# Substitutions in a minibinder against a Psychromonas ACT domain-containing protein

Target sequence: MSNQILLTITGEYHVNLVNMLSEKTHALEGKWLNSKINHIDNQMAGLIKVELDPQHLKQLIDDIKQLGLTVTWMELPPIVEDQVTRFNLSIDAKDRLGLVKDISAVLNDYDLQLQNMECNRIGVPDIGGTVFTSHFHISTVNPLDQDELLKSLQQISTDLVADIKKL

Starting binder sequence: SSDEEIKEAIRKLTEDEAFSIARYARRFMKRHKNDKKARKRYDRKERLYYLILEVFGWTEEDIDESDRRYRRQ

Predicted starting complex, target first:
Amino acid sequence: MSNQILLTITGEYHVNLVNMLSEKTHALEGKWLNSKINHIDNQMAGLIKVELDPQHLKQLIDDIKQLGLTVTWMELPPIVEDQVTRFNLSIDAKDRLGLVKDISAVLNDYDLQLQNMECNRIGVPDIGGTVFTSHFHISTVNPLDQDELLKSLQQISTDLVADIKKL
Amino acid sequence: SSDEEIKEAIRKLTEDEAFSIARYARRFMKRHKNDKKARKRYDRKERLYYLILEVFGWTEEDIDESDRRYRRQ
């Protein structure tokens, strides 16, 4: 019997959303094992791993739908993660077409796993347009030459600055 | 652009946006302090940085605190 389920939820963001989702799960004796929930503007998306008796799954899904949310689910086998090293990586630059593609290509060349990415574009006329700011939570099972990674990133653009910190 | 035109643009930023730009400008200045090829870009970042501090009434310590919070995300 598998008791671990991944919920994928989308819909309109409400300030009490996380509390309501947690309450519905807890009422059916489910446990949140892990979650990643975020929103942009008034729309949210989330991944929630739940430990739940299978007989309660239909009711949980129905309760979530009654909150006005779209939800899908899948059963998860137990997963044992490799020992990884984690880093925070900050990248700021003058924005341009292809900047994110170029950053992603460098990260892929170093076999880095992207755990989280947040980025913004901020318009400031004096520097000739828009600044791209970003923050990455990355991990790897391999040794990482941080200085070489930073050199590779800095070659993407002359205005690019990057810093990395081991967690 | 004049200092007043730049300040007018800065006043339209939120505090979080202004902190982000100030951190970027300061990081650029630190990286390129002795880089003669980047002198014009350095001067632009320096000007922008201090105008942001002026508009928001910030000190270097405020930027240090913002930088610590940003790195801990």

The site lay mostly on the target's β-strands and adjoining loops, across residues 88–94, 118–135 and 154–167. It mixed nonpolar side chains (Ile122, Val124, Val131, Val161) with acidic ones (Asp92, Asp126, Asp159, Asp163). The binder had four helices and 73 residues, so any residue numbered above 73 belongs to the target.

Every structure and outcome here was computed by a prediction model, and none was measured in an experiment. Each candidate was compared with the parent, the best design up to that point.

## Helices 2 and 3 and the chain ends

The first candidate carried Arg44→Lys and Leu48→Met, both in helix 3. Arg44 had only grazed the target's Asp126, while Leu48 rested on Val124. The predicted effect was neutral, and the starting design remained the parent. Lys44 found no steady partner. Met48 kept Val124 and reached Ile127, but the binder's Ala9 lost Pro125. Preserving charge at one position and hydrophobicity at the other probably changed little overall.

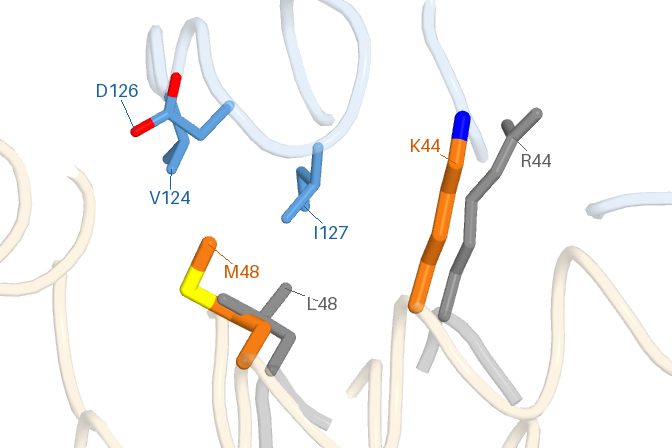
Leu48→Met and Arg44→Lys, with old side chains in gray, new ones in orange and the target's Val124, Asp126 and Ile127 in blue. Each close-up shows one of several predicted models, with close polar atoms joined by dashes; some don't hold up in repeat predictions, and the text doesn't count them.

Arg27→His and His32→Ser followed in helix 2. Arg27 had formed salt bridges with the target's Asp92 and Asp163, hydrogen-bonded to the Ser90 backbone and lain against Val161; His32 barely reached Thr158. The predicted effect was strongly negative, so the parent stayed. His27 retained only Val161, and Ser32 had no stable contact. Histidine, shorter and mostly uncharged, likely could not bridge the aspartates, although the substitutions were not separated.

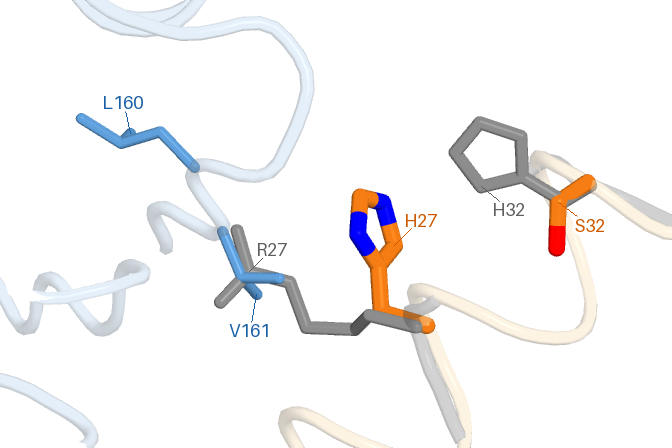
Arg27→His and His32→Ser near the target's Leu160 and Val161, with the old binder laid onto the new pose.

Next came Arg41→Gln in helix 3 and Gln73→Arg at the C-terminus. Arg41 had hydrogen-bonded to the target's Thr158 and paired with Asp159. Gln73 had touched His135 and bonded to Asn88 through its backbone. This pair had a positive predicted effect and became the parent. Gln41 only brushed its former partners, whereas Arg73 kept His135 and formed a salt bridge with Glu118. The binder's Tyr24 and His32 also gained hydrogen bonds to the target backbone. Neither substitution could be credited alone.

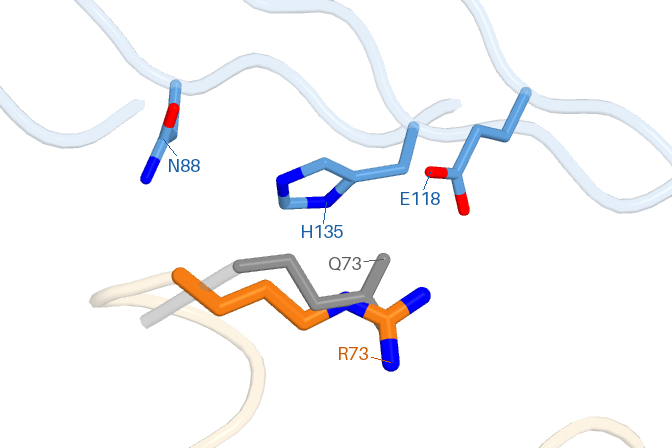
Gln73→Arg beside the target's Asn88, Glu118 and His135.

Phe28→Gly in helix 2 was combined with Arg72→Leu in helix 4. Phe28 had packed against the target's Asp159, and Arg72 against the like-charged Lys165. The predicted effect proved strongly negative, and both were dropped. Leu72 still touched Lys165, but Gly28 scarcely met the target, and the binder's Tyr24 and Arg27 lost hydrogen bonds to the target backbone. Removing the ring and placing flexible glycine in a helix may have unsettled these neighbours, outweighing any relief of charge repulsion.

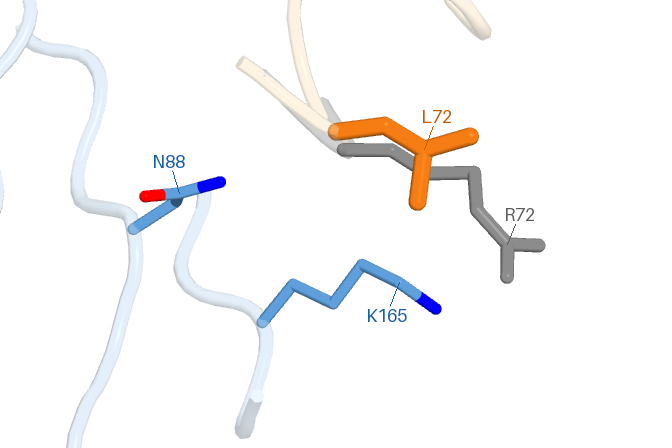
Arg72→Leu with the target's Asn88 and Lys165.

Ser1→Gln and Arg73→Gln altered both termini. Ser1 had no steady contact, while Arg73 engaged the target's Glu118 and His135. With a neutral predicted effect, the parent was retained. Gln1 skimmed Pro125 and Asp126, and Gln73 made only a backbone hydrogen bond to Asn88. The Glu118 salt bridge therefore seemed dispensable, and was a doubtful explanation for the earlier gain.

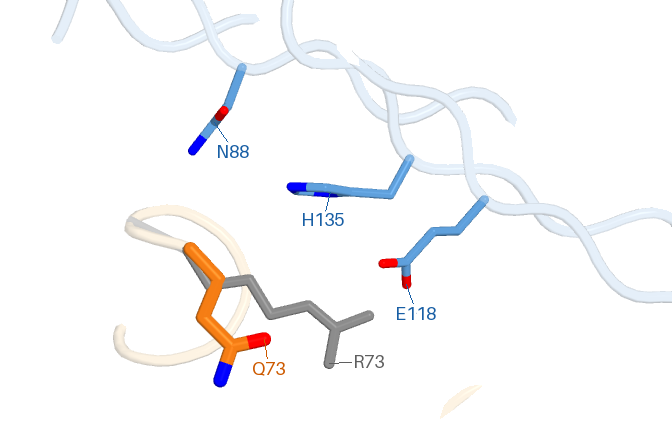
Arg73→Gln next to the target's Asn88, Glu118 and His135.

Another candidate joined Ile6→Phe in helix 1 with Glu17→Lys in helix 2. The old residues had leaned on the target's Asp126 and Ile122, respectively. Its predicted effect was strongly negative, and it was discarded. The model could not place the binder reliably, so no new contacts could be read. Added bulk or the charge reversal might have been responsible.

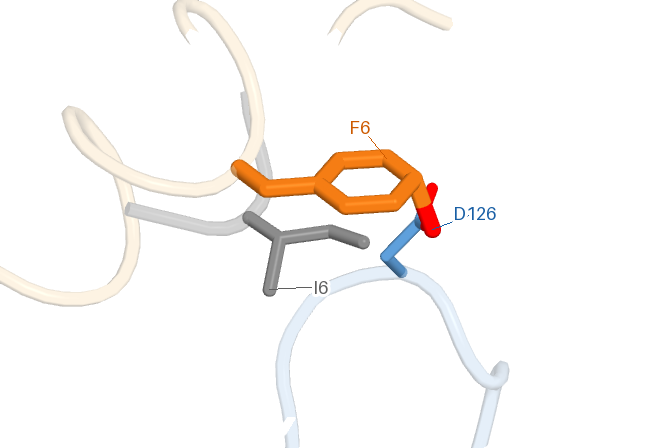
Ile6→Phe by the target's Asp126.

## Helix 4 and the contacts around the target's Val124

Leu13→Trp, Glu17→Asp, Asp67→His and Arg71→Met were introduced together. Leu13, in a loop, had grazed the target's Ile122, Gly123 and Val124, and Glu17 had touched Ile122. In helix 4, Asp67 lacked a steady partner, while Arg71 paired with Asp163 and made a backbone hydrogen bond to Asn88. The predicted effect was positive, and all four entered the parent.

Trp13 covered Ile122, Val124 and Pro125 and hydrogen-bonded to the Gly123 backbone. Asp17 added a bond to Asn120, and His67 met Asp163. Met71 kept the Asn88 bond and spread over Asn88, Ser90, Asp163, Ile164 and Lys165. Broader packing at both patches plausibly helped, as might removing an acid near Asp163, but individual contributions were unresolved.

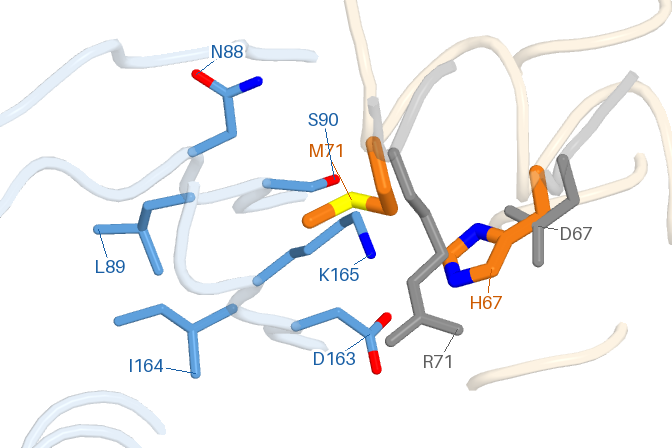
Arg71→Met and Asp67→His with the target's Asn88, Ser90, Asp163, Ile164 and Lys165.

Arg27→His, Arg31→Tyr, Tyr70→Phe and Met71→Tyr were then applied. Arg27 had bridged the target's Asp92 and Asp163, and Arg31 had bonded to the backbone of Gln154, Ser157, Thr158 and Leu160. Tyr70 had contacted Ser90, Ser134 and His135, and Met71 the strands around Asn88 and Ile164. A strongly negative predicted effect left the parent in place. His27 made no salt bridges, Tyr31 shifted toward Val161 and Ala162, Phe70 kept only His135, and Tyr71 touched just Ser90 and Asp163. Losing Arg27 was again a suspect, among several.

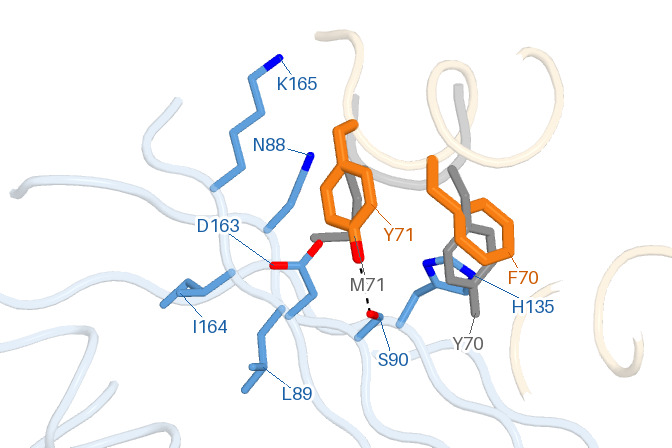
Met71→Tyr and Tyr70→Phe near the target's Asn88, Ser90, His135 and Asp163.

The next candidate contained Asp17→Ile, Arg47→Leu, His67→Val and Arg72→Ser. Asp17 had bonded to the target's Asn120, Arg47 in helix 3 had paired with Asp126, His67 had touched Asp163, and Arg72 had lain against Lys165. The predicted effect was strongly negative, and none was kept. No dependable binding geometry emerged. Losing positive charge opposite an acidic surface was one possible cause.

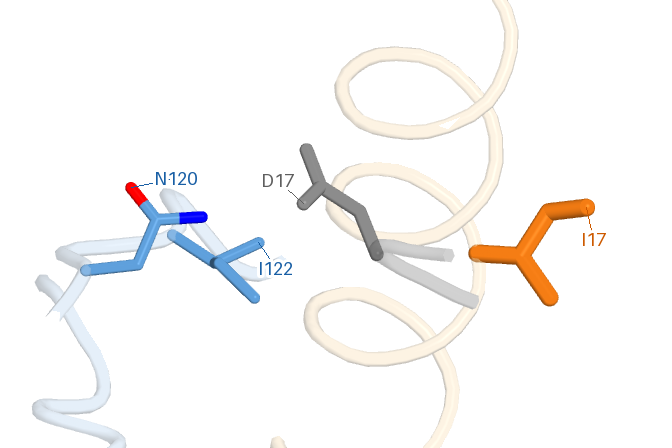
Asp17→Ile near the target's Asn120 and Ile122, with the candidate laid onto the parent's pose.

His32→Gln and Leu48→Trp replaced a residue bonded to the target's Thr158 backbone and another resting on Val124. Here the predicted effect was neutral, and the parent stood. Gln32 disengaged, while Trp48 extended to Ile127 and Val131, though the binder's Ile21 lost Val124. As with methionine, position 48 apparently accommodated a different hydrophobic side chain without net benefit.

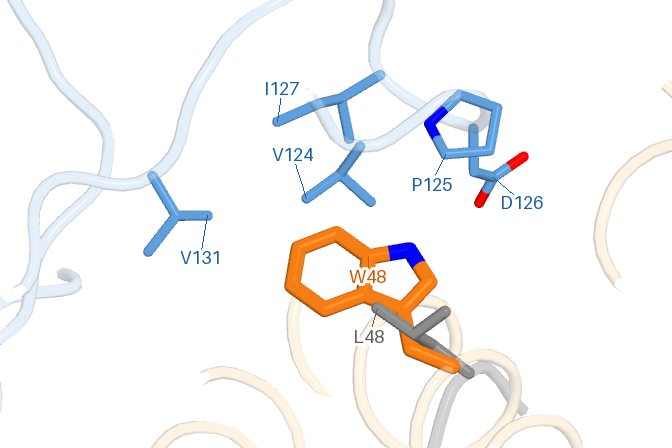
Leu48→Trp against the target's Val124, Ile127 and Val131.

Trp13→Tyr, Tyr24→Val, Arg27→Gly and Arg44→His formed the following candidate. Trp13 had covered the target's Ile122, Val124 and Pro125. Tyr24, in helix 2, had packed on Asp92, Ala93, Val131 and Val161 and bonded to the Asp159 backbone. Arg27 had held its salt bridges, and Arg44 had brushed Asp126. The set was rejected for a strongly negative predicted effect. Tyr13 lost Val124, Val24 lost Val161 and the hydrogen bond, and Gly27 and His44 hardly reached the target. Shrinking residues 24 and 27 together probably stripped the centre of the interface.

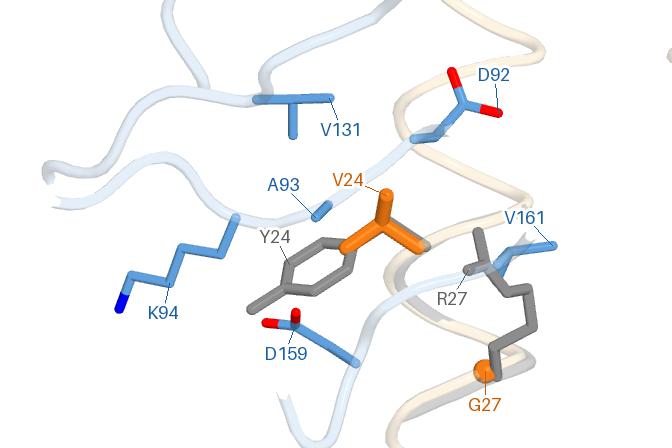
Tyr24→Val and Arg27→Gly near the target's Asp92, Val131, Asp159 and Val161, with the old binder laid onto the new pose.

Asp17→Glu was paired with Tyr70→Phe. Asp17 had contacted the target's Asn120 and Ile122; Tyr70 had packed on Ser90 and His135 and bonded to the Ser134 backbone. The predicted effect came out neutral, leaving the parent unchanged. The Asn120 and Ser134 bonds disappeared, but the packing survived. This suggested that Tyr70's ring mattered more than its hydroxyl.

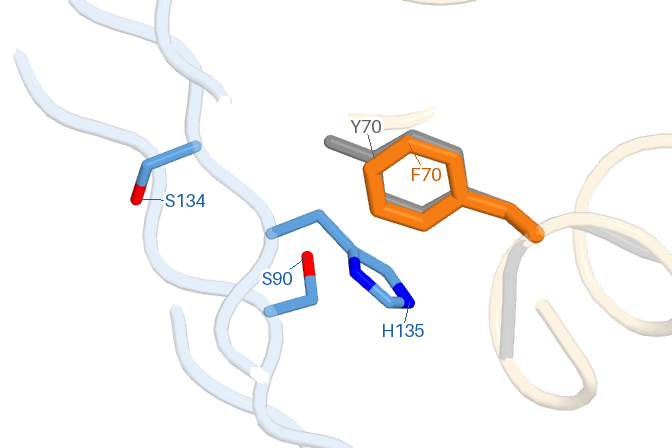
Tyr70→Phe with the target's Ser90, Ser134 and His135.

Asp17→Glu was also tried with Met71→Arg. Asp17 had the same partners, and Met71 had lain across the target's Asn88, Ser90 and Asp163 to Lys165. The predicted effect was negative, and the parent was kept. Glu17 again touched only Ile122. Arg71 gained an Asp163 salt bridge and a bond to the Ile164 backbone, but stopped packing on Asn88, Ser90 and Ile164. Since Glu17 had just been tolerated, Arg71 was the likelier cause: methionine's close packing seemed worth more than the ion pair.

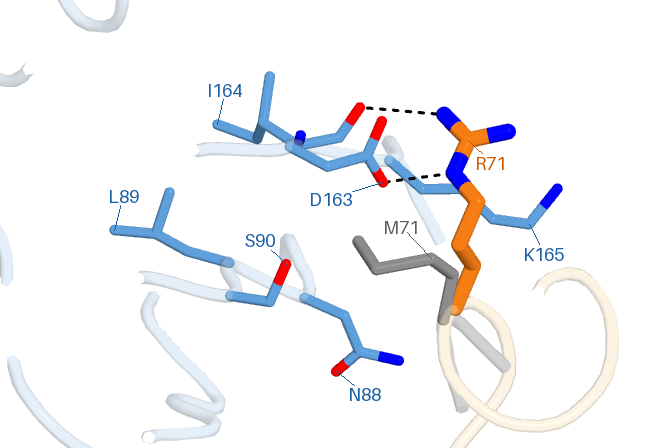
Met71→Arg among the target's Asn88, Ser90, Asp163, Ile164 and Lys165.

## The face of helix 2 and the C-terminal region

Tyr24→Glu, Arg44→Pro, Arg72→Lys and Arg73→Lys came next. Tyr24 had sat between the target's Asp92, Ala93, Val131 and Val161. Arg44 had grazed Asp126, Arg72 had touched Lys165, and Arg73 had contacted Asn88, Glu118 and His135. The predicted effect was strongly negative, so the parent carried on. The modelled complex was too uncertain to interpret. An acid near Asp92 and Asp159 might have been repelled, and proline could have distorted helix 3.

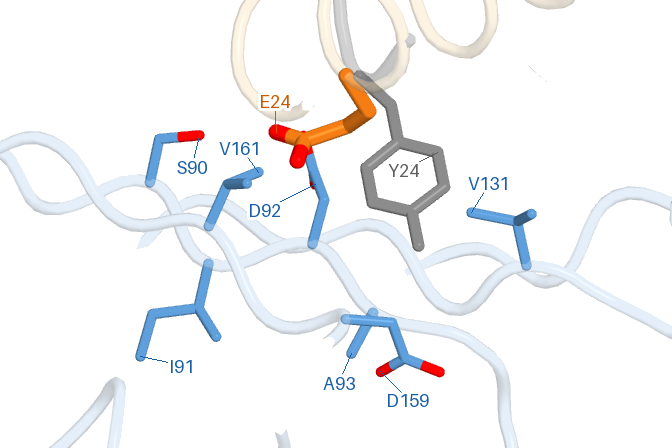
Tyr24→Glu near the target's Asp92, Val131, Asp159 and Val161, with the candidate laid onto the parent's pose.

A further candidate combined Asp17→Ala, Tyr24→Phe, Phe28→Tyr and Arg72→His. Asp17 had bonded to the target's Asn120, Tyr24 had bonded to the Asp159 backbone, Phe28 had packed on Asp159, and Arg72 had met Lys165. Its predicted effect was strongly negative, and it went no further. No trustworthy pose was obtained. Tyr24's lost hydroxyl may have mattered, but the other substitutions could not be excluded.

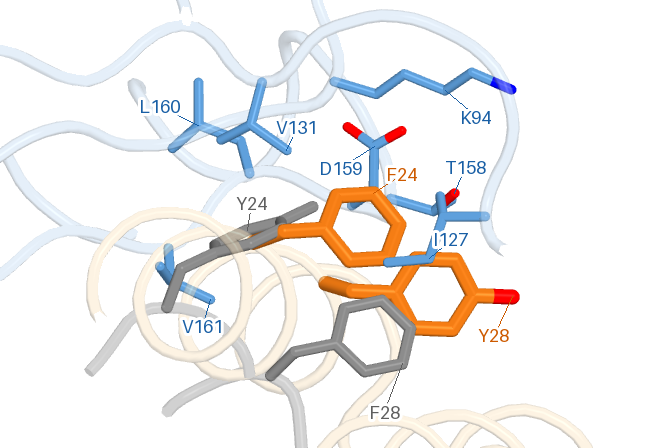
Tyr24→Phe and Phe28→Tyr near the target's Val131, Asp159 and Val161, with the candidate laid onto the parent's pose.

Tyr24→Asp, Arg27→Gln, Phe28→Tyr and Arg31→Asp all fell on one face of helix 2. The old residues had together contacted the target's Asp92, Asp163 and much of the segment from Gln154 to Val161. The predicted effect was strongly negative, and the parent held. The binder's placement was again uncertain. Removing arginines while adding aspartates probably set negative charge against an already acidic site.

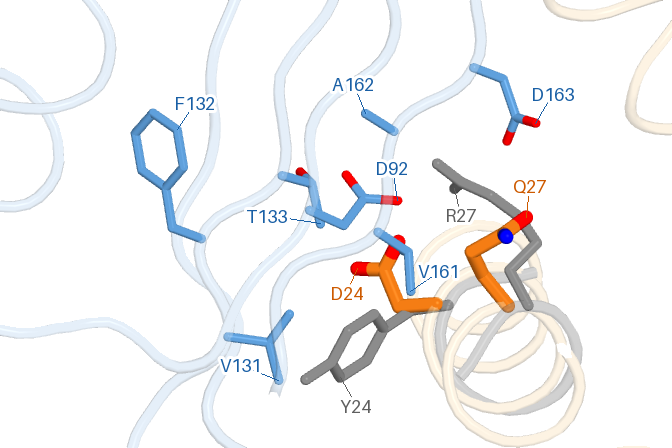
Tyr24→Asp and Arg27→Gln near the target's Asp92, Val161 and Asp163, with the candidate laid onto the parent's pose.

Asp17→Tyr accompanied Arg31→Leu. Asp17 had contacted the target's Asn120 and Ile122, while Arg31 had hydrogen-bonded along the backbone from Gln154 to Leu160. The predicted effect was neutral, and neither was adopted. Tyr17 kept only Ile122, and Leu31 touched the target lightly. Arg31's hydrogen bonds thus appeared less important than they looked, or were offset by new packing of the binder's Phe28 on Val161 and Met71 on Leu89.

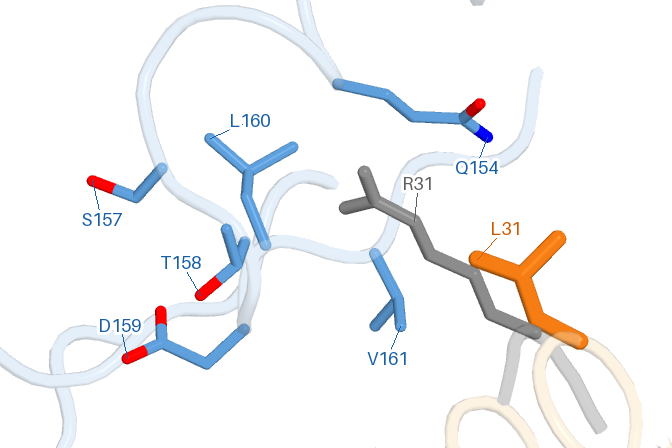
Arg31→Leu beside the target's Gln154, Ser157, Thr158, Leu160 and Val161.

Tyr24→His and Tyr70→Met changed a tyrosine in helix 2 and another in helix 4. Tyr24 had contacted the target's Asp92, Ala93, Val131, Asp159 and Val161, and Tyr70 had engaged Ser90, Ser134 and His135. The predicted effect was strongly negative, and the parent was not replaced. His24 lost both valines and the Asp159 backbone bond, while Met70 kept only Ser90. Either position may have needed a large aromatic ring.

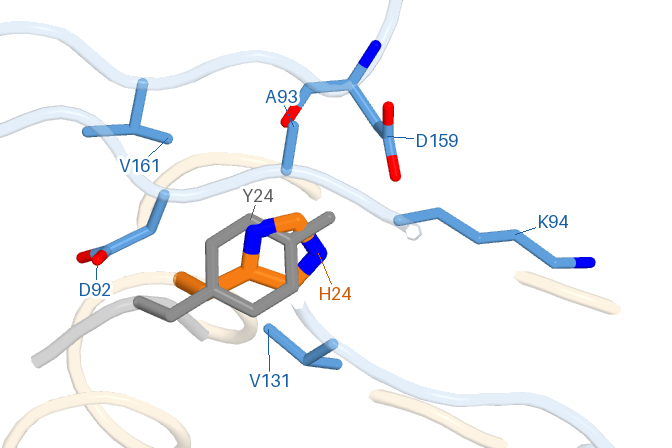
Tyr24→His with the target's Asp92, Ala93, Val131, Asp159 and Val161.

## What the target wanted from a binder

The best design carried Leu13→Trp, Glu17→Asp, Arg41→Gln, Asp67→His, Arg71→Met and Gln73→Arg. Its predicted effect relative to the start was strongly positive, and its interface was modelled with confidence.

Final binder sequence: SSDEEIKEAIRKWTEDDAFSIARYARRFMKRHKNDKKARKQYDRKERLYYLILEVFGWTEEDIDESHRRYMRR

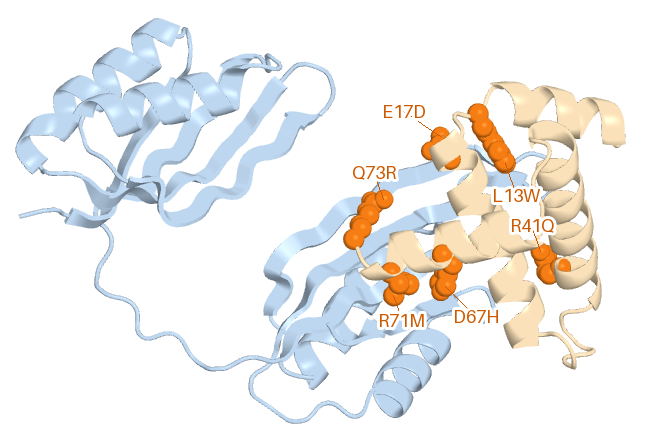
The whole final complex, with the target in pale blue, the binder in pale orange and side chains that differ from the start as orange spheres.

At the centre, the predictions favored tyrosine at binder position 24, packing on the target's Val131 and Val161 and bonding to the Asp159 backbone, and arginine at 27, bridging Asp92 and Asp163. Every candidate that changed either fared far worse, as did those changing Phe28 or Arg72, though none of these positions was tested alone.

On the flanks, the predictions favored packing: methionine over arginine at 71, and probably an aromatic ring at 70 against the target's His135. The best design also covered the nonpolar patch around Ile122 and Val124 with Trp13, Ile21 and Leu48, although Trp13's contribution was never isolated. Positions 17, 31, 32, 44, 48 and 73 each tolerated some replacements, so their contacts in the parent were a poor guide to importance.

The predictions argued against small or acidic side chains at the centre of helix 2, against glycine or proline in the contacting helices, and against trading close packing at position 71 for a salt bridge.